# A nanobody against a Bacteroidota oxidoreductase

The binder covered a patch of exposed strands, with neighbouring loops and helices, on an SDR family NAD(P)-dependent oxidoreductase from Bacteroidota. All structures and changes in binding came from a computational model assessing predicted interfaces, and none was measured.

Target sequence, possibly one domain of the protein: MKNVLVTGANKGIGFEVAKQLAELGYFVFLGCRDLKKGLEAVDSLKELDILNVEALKIDVSDLASVREAASVLTSKIEVLDVLINAGSLESR

Starting nanobody: QVQLQESGGGSVQAGGSLKLSCAASGRTSSINFMGWFRQAPGQDREFVATINRFGSTYYADSVKGRFTISRDNAKNTGYLQMNSLKPEDTAVYYCAATRTGGRRSSGAWDYWGQGTQVTVSS

Numbering runs sequentially along each chain, without an antibody scheme. Each candidate was made from the best design so far, called the reference, and compared with it.

## The strand surface and N-terminus

The first candidate combined F54Y in CDR2 with W109Y and D110E in CDR3, and ranked lower. Binder Phe54 had packed against target Phe27, Phe29, Lys76 and Ile77, while the other two positions had no steady contact. The candidate could not be placed reliably, leaving the cause unclear.

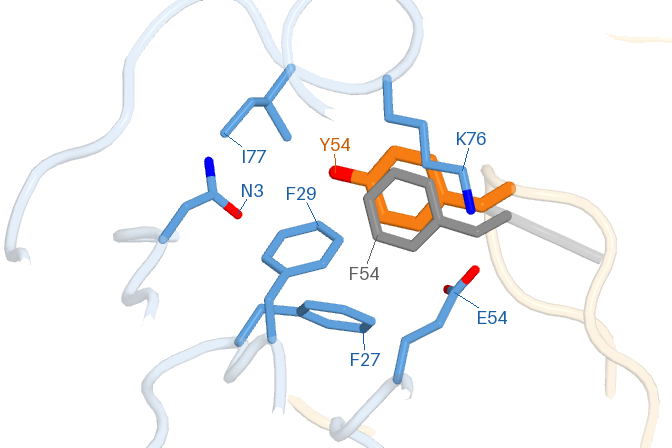
F54Y near target Phe27, Phe29, Lys76 and Ile77, with the old side chain gray, the new one orange and target residues blue. Only one of the repeated predictions is pictured each time, with dashes for its possible hydrogen bonds; the discussion ignores those that don't recur across predictions.

N32Q, in CDR1, strengthened the modelled interaction. Both amides packed on target Met1, but the longer glutamine may have fitted more comfortably. Binder Arg104 also gained a hydrogen bond to the backbone of target Glu47. This became the reference.

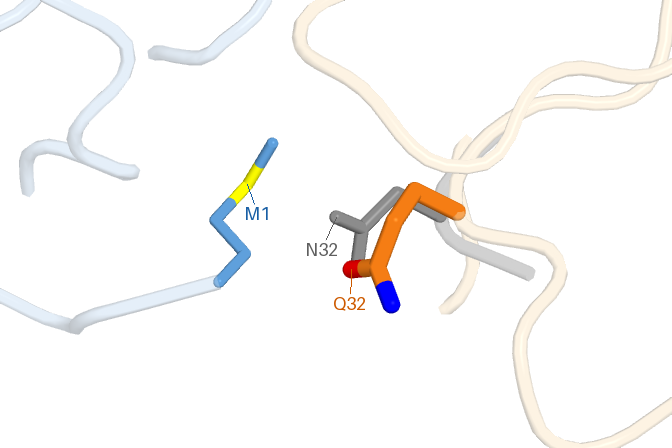
N32Q beside target Met1.

N52S in CDR2, with T100G and G101V in CDR3, was favored by the calculation. Binder Ser52 settled against target Phe27, which asparagine had only brushed. Val101 added nonpolar packing on target Gly25 and Asn52, while position 100 still grazed Met1. Binder Ser56 gained a backbone hydrogen-bond partner in target Val53, and Arg103 lost its bond to target Asn52. All three edits were kept, their individual contributions unresolved.

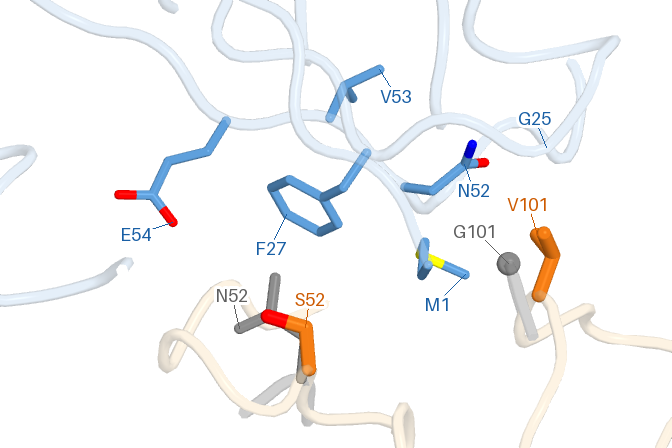
G101V and N52S with target Gly25, Phe27 and Asn52.

With F33L in CDR1, predicted binding was essentially unchanged. The ring had touched target Phe27, Leu51 and Asn52, whereas the smaller leucine reached only Leu51. New hydrogen bonds, from binder Ser52 to target Glu54 and binder Tyr58 to target Glu47, may have offset the losses. The reference kept Phe33.

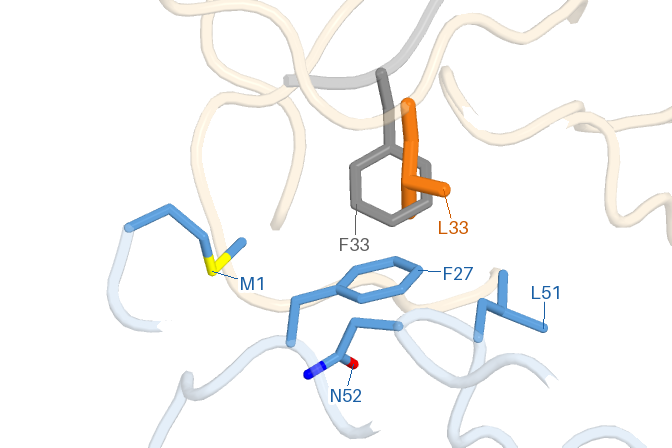
F33L with target Phe27, Leu51 and Asn52.

G100I made the modelled interaction much weaker. Either residue merely grazed target Met1, so contacts did not explain the drop. CDR3 may have needed glycine's small size or backbone freedom here.

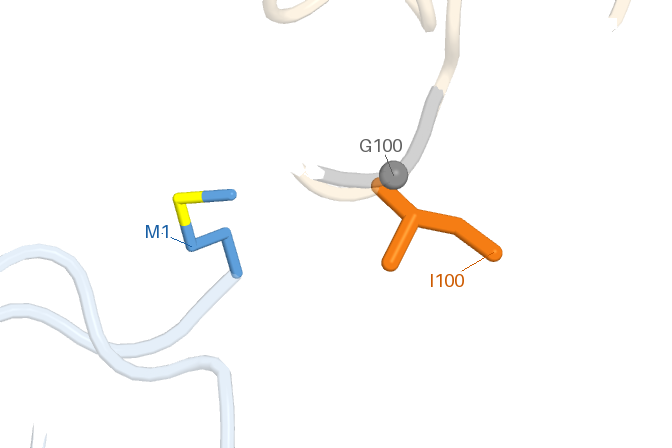
G100I near target Met1.

## The aromatic patch and its neighbours

Pairing F54Y with V101G was predicted to weaken binding. Binder Tyr54 preserved the ring's packing, and its hydroxyl offered a hydrogen bond to target Asn3. Glycine, however, gave up valine's packing on target Gly25 and Asn52, a plausible source of the loss.

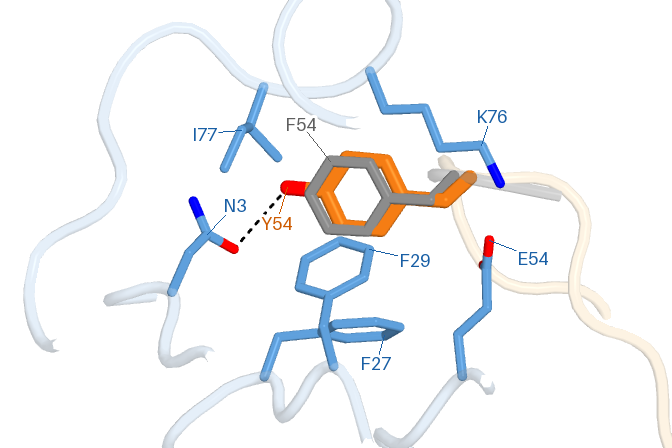
F54Y with target Asn3, Phe27 and Phe29.

F54Y and V101G together with R99K, in CDR3, also ranked below the reference. Tyrosine again bonded to target Asn3, and the valine packing again disappeared. Binder Lys99 only skimmed target Met1, where arginine had made no steady contact, and binder Ser56 lost its bond to target Val53.

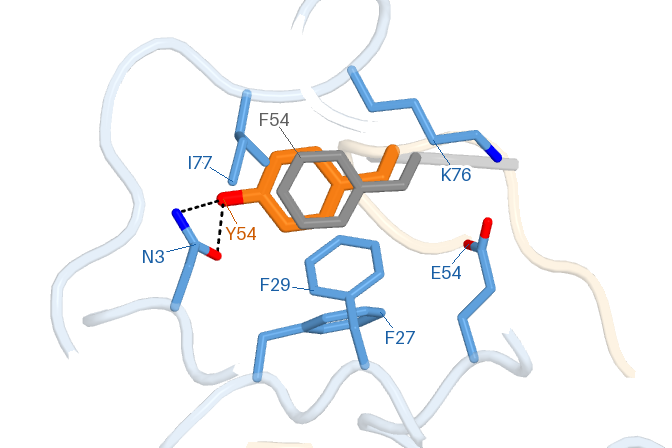
F54Y with target Asn3, Lys76 and Ile77.

The calculation disfavored F54W. Tryptophan retained target Phe27, Lys76 and Ile77 but lost Phe29, suggesting that the double ring fitted this patch less well than phenylalanine.

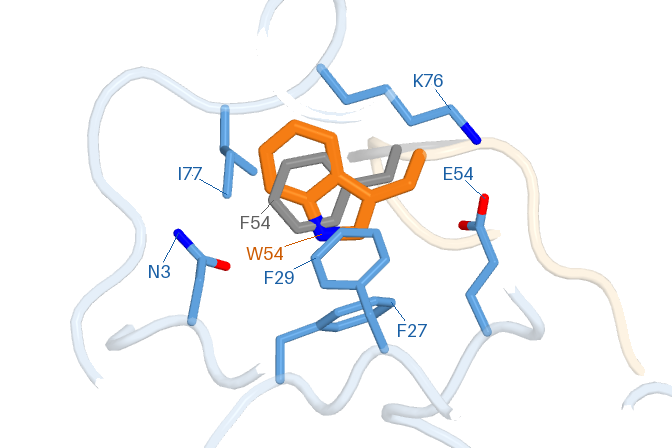
F54W with target Phe27, Phe29, Lys76 and Ile77.

A candidate carrying F54Y and the CDR3 edits G102P and R104N was less likely to bind, by the model. Tyr54 bonded to target Asn3 but missed Phe29, and proline packed on target Leu51, which glycine had brushed. Neutral Asn104 lacked arginine's salt bridge to target Asp49 and its bonds to the Lys46 and Glu47 backbones, perhaps outweighing the gains.

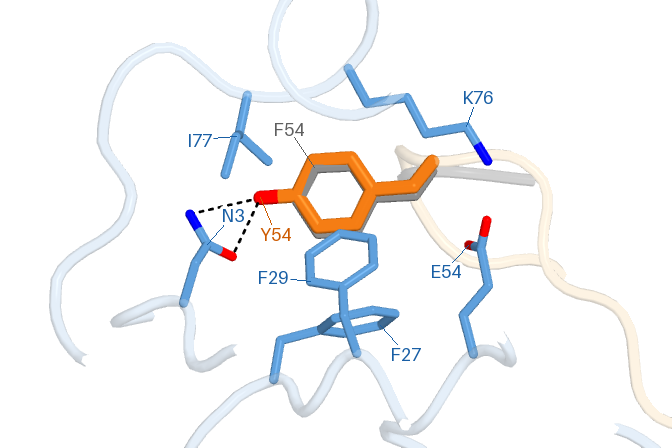
F54Y with target Asn3, Phe27 and Ile77.

F54R with Y58N, both in CDR2, gave a weaker modelled interaction. Arginine hydrogen-bonded to target Asn3 and the Met1 backbone but lost Phe29 and Lys76, a seemingly poor trade on a largely nonpolar patch. Binder Asn58 kept tyrosine's packing on target Lys46 and Leu51, though binder Ser56 lost a bond to Lys46.

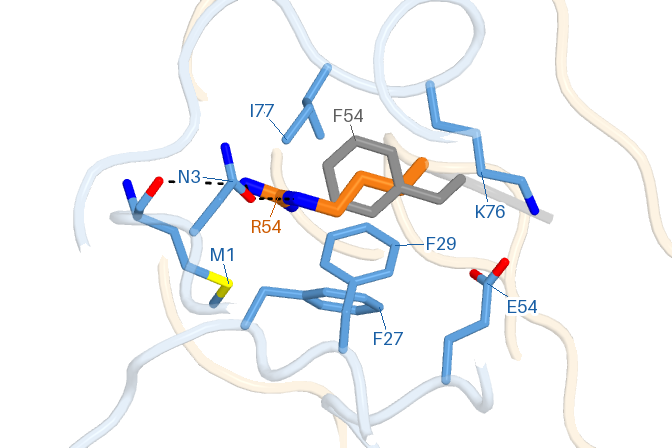
F54R with target Met1, Asn3, Phe27 and Ile77.

F54Y with Y58T was predicted to strengthen binding. Tyr54 added the bond to target Asn3 while preserving all of phenylalanine's packing. The smaller Thr58 stayed on target Leu51 but left Lys46, and binder Arg104 lost its bond to target Glu47. Unlike the earlier tyrosine candidates, this one left CDR3 intact, which may have let the hydroxyl pay off, although Thr58 could equally have been responsible. It became the reference.

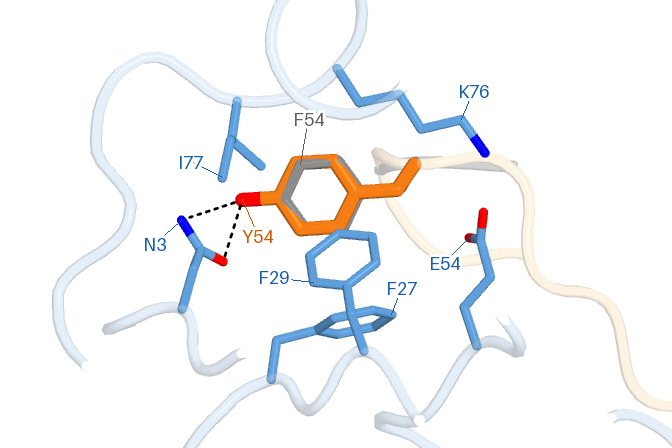
F54Y with target Asn3, Phe27, Phe29, Lys76 and Ile77.

G100Q and V101E together ranked lower. Binder position 100 still grazed target Met1, and glutamate packed on target Asn52 as valine had. The contacts gave no explanation, though losing glycine or adding an unpaired charge could have been costly.

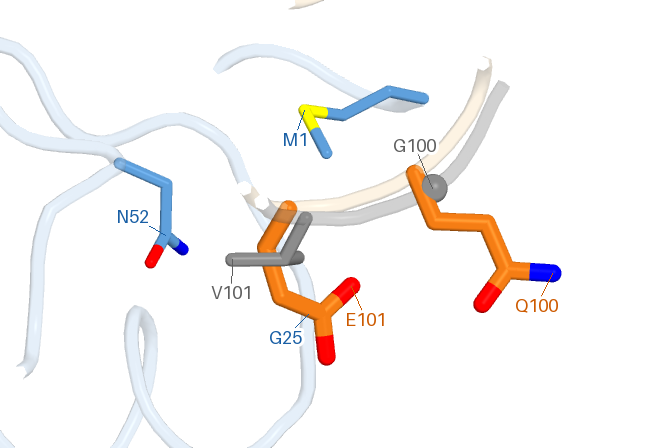
V101E and G100Q with target Met1, Gly25 and Asn52.

Predicted binding fell sharply with Y54W. Tryptophan lost both the hydrogen bond to target Asn3 and the packing on Phe29, again suggesting that a single ring suited the site better.

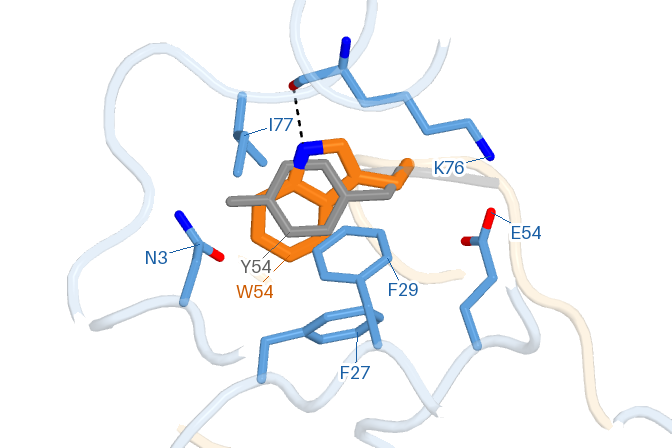
Y54W with target Asn3, Phe27 and Phe29.

## The target loop and surrounding rim

Q32R with S52T was disfavored by the calculation. The new residues kept the old contacts, with target Met1 and Phe27 respectively, but binder Phe33 came off Phe27. Added bulk at either position may have displaced it.

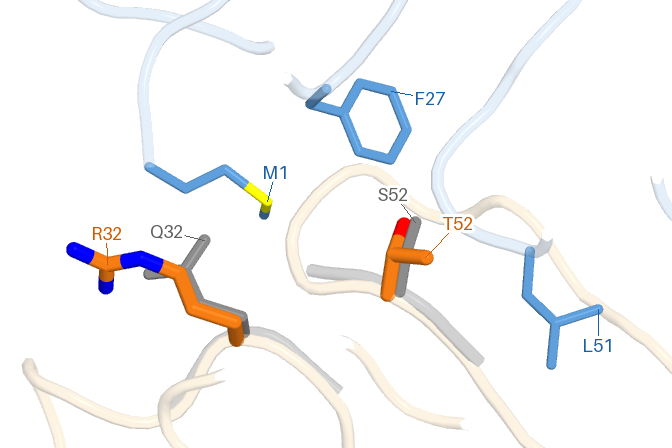
Q32R and S52T with target Met1, Phe27 and Leu51.

T50V and S56A in CDR2, with G102R in CDR3, ranked far lower. Binder Thr50 and Gly102 had lain lightly against target Leu51, and Ser56 had bonded to target Lys46 and the Val53 backbone. Alanine lacks serine's hydroxyl, but no dependable pose emerged to show what had changed.

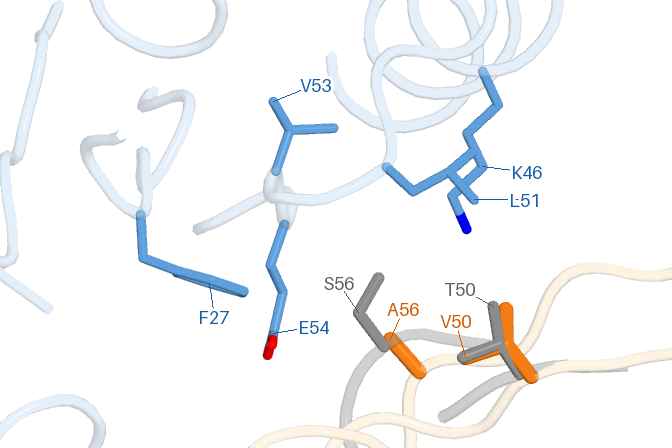
S56A and T50V with target Lys46, Leu51 and Val53.

The model judged G55F in CDR2, with G100R and V101K, much less likely to bind. Binder Phe55, like glycine, scarcely touched target Glu54, and Arg100 still only grazed Met1. Lys101 kept target Asn52 and bonded to the Glu23 backbone, but binder Arg103 lost its bond to target Asp49. Replacing two glycines may have strained the loops.

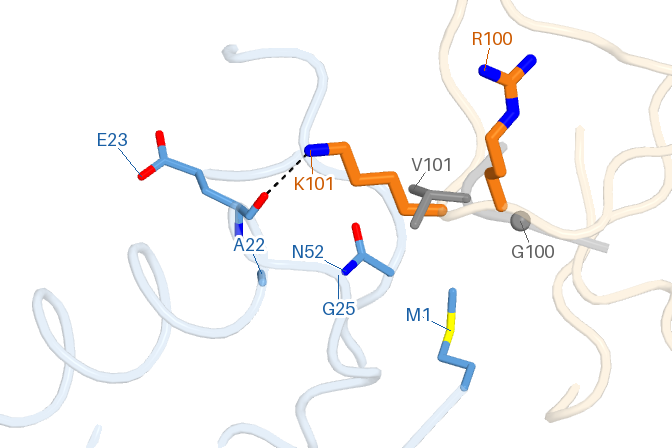
V101K and G100R with target Met1, Glu23 and Asn52.

S52L, T58Y and G100F greatly weakened the modelled interaction. Larger side chains replaced those on target Phe27, on Leu51 and near Met1, respectively. Crowding was plausible, but the placement was too uncertain to tell.

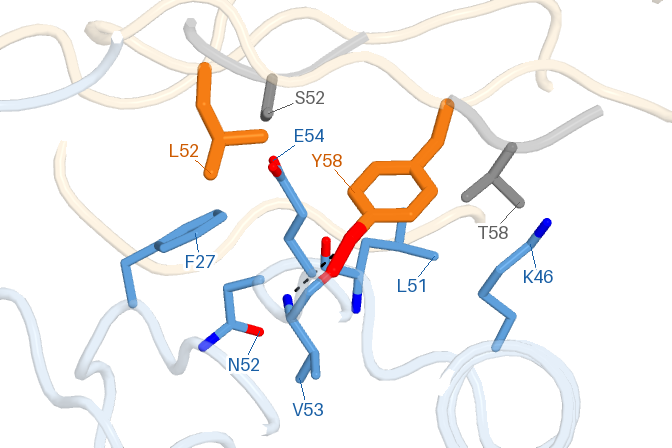
T58Y and S52L with target Phe27, Lys46 and Leu51.

Q32Y, S56N and R104S were strongly disfavored by the calculation. Binder Tyr32 added packing on target Phe27, and Asn56 added a bond to the target Leu51 backbone. Ser104 still hydrogen-bonded to target Asp49 but lost the salt bridge, the packing and the bond to the Lys46 backbone. As with R104N, removing the positive charge was a likely contributor.

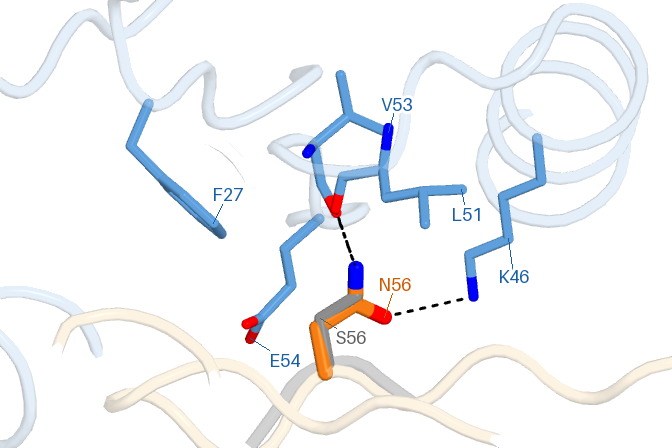
S56N with target Lys46, Leu51 and Val53.

Q32Y with R103K, in CDR3, ranked lower. Tyrosine stayed on target Met1 and bonded to its backbone. Lysine kept arginine's bond to the target Asp49 backbone and added packing there. These extra contacts did not account for the decline, and the reference stood.

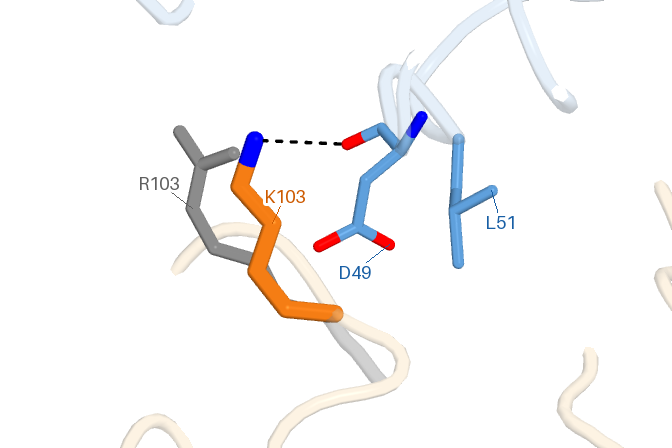
R103K with target Asp49 and Leu51.

## The whole interface

The best design carried N32Q, N52S, F54Y, Y58T, T100G and G101V. It ranked far above the start, and its interface was predicted with moderate confidence.

Final nanobody: QVQLQESGGGSVQAGGSLKLSCAASGRTSSIQFMGWFRQAPGQDREFVATISRYGSTTYADSVKGRFTISRDNAKNTGYLQMNSLKPEDTAVYYCAATRGVGRRSSGAWDYWGQGTQVTVSS

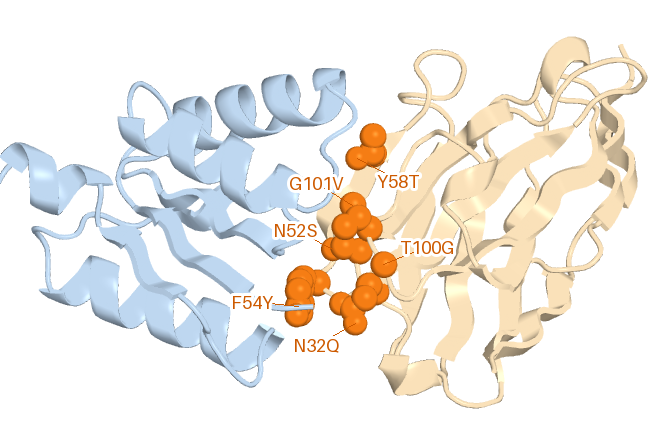
The final complex, with the target pale blue, the binder pale orange and side chains that differ from the start as orange spheres.

The predictions favored a single aromatic ring at binder position 54, covering target Phe27, Phe29, Lys76 and Ile77. Tyrosine there also reached Asn3, though it improved the ranking only alongside Thr58, which rested on target Leu51. Around the ring they favored binder Gln32 on target Met1, a small Ser52 on Phe27, and a polar Ser56 bonding to Lys46 and Val53. Binder position 33 accepted either phenylalanine or leucine against target Leu51.

In CDR3, the predictions favored glycine at 100, nonpolar valine at 101 against target Asn52, and arginines at 103 and 104 holding target Asp49, with Arg104 supplying the salt bridge. The clearest things to avoid were tryptophan at 54 and a bulky residue such as isoleucine at 100. Evidence from combined edits also argued against arginine at 54, enlarging Ser52, replacing Val101 with glycine or a charged residue, and removing the charge at 104.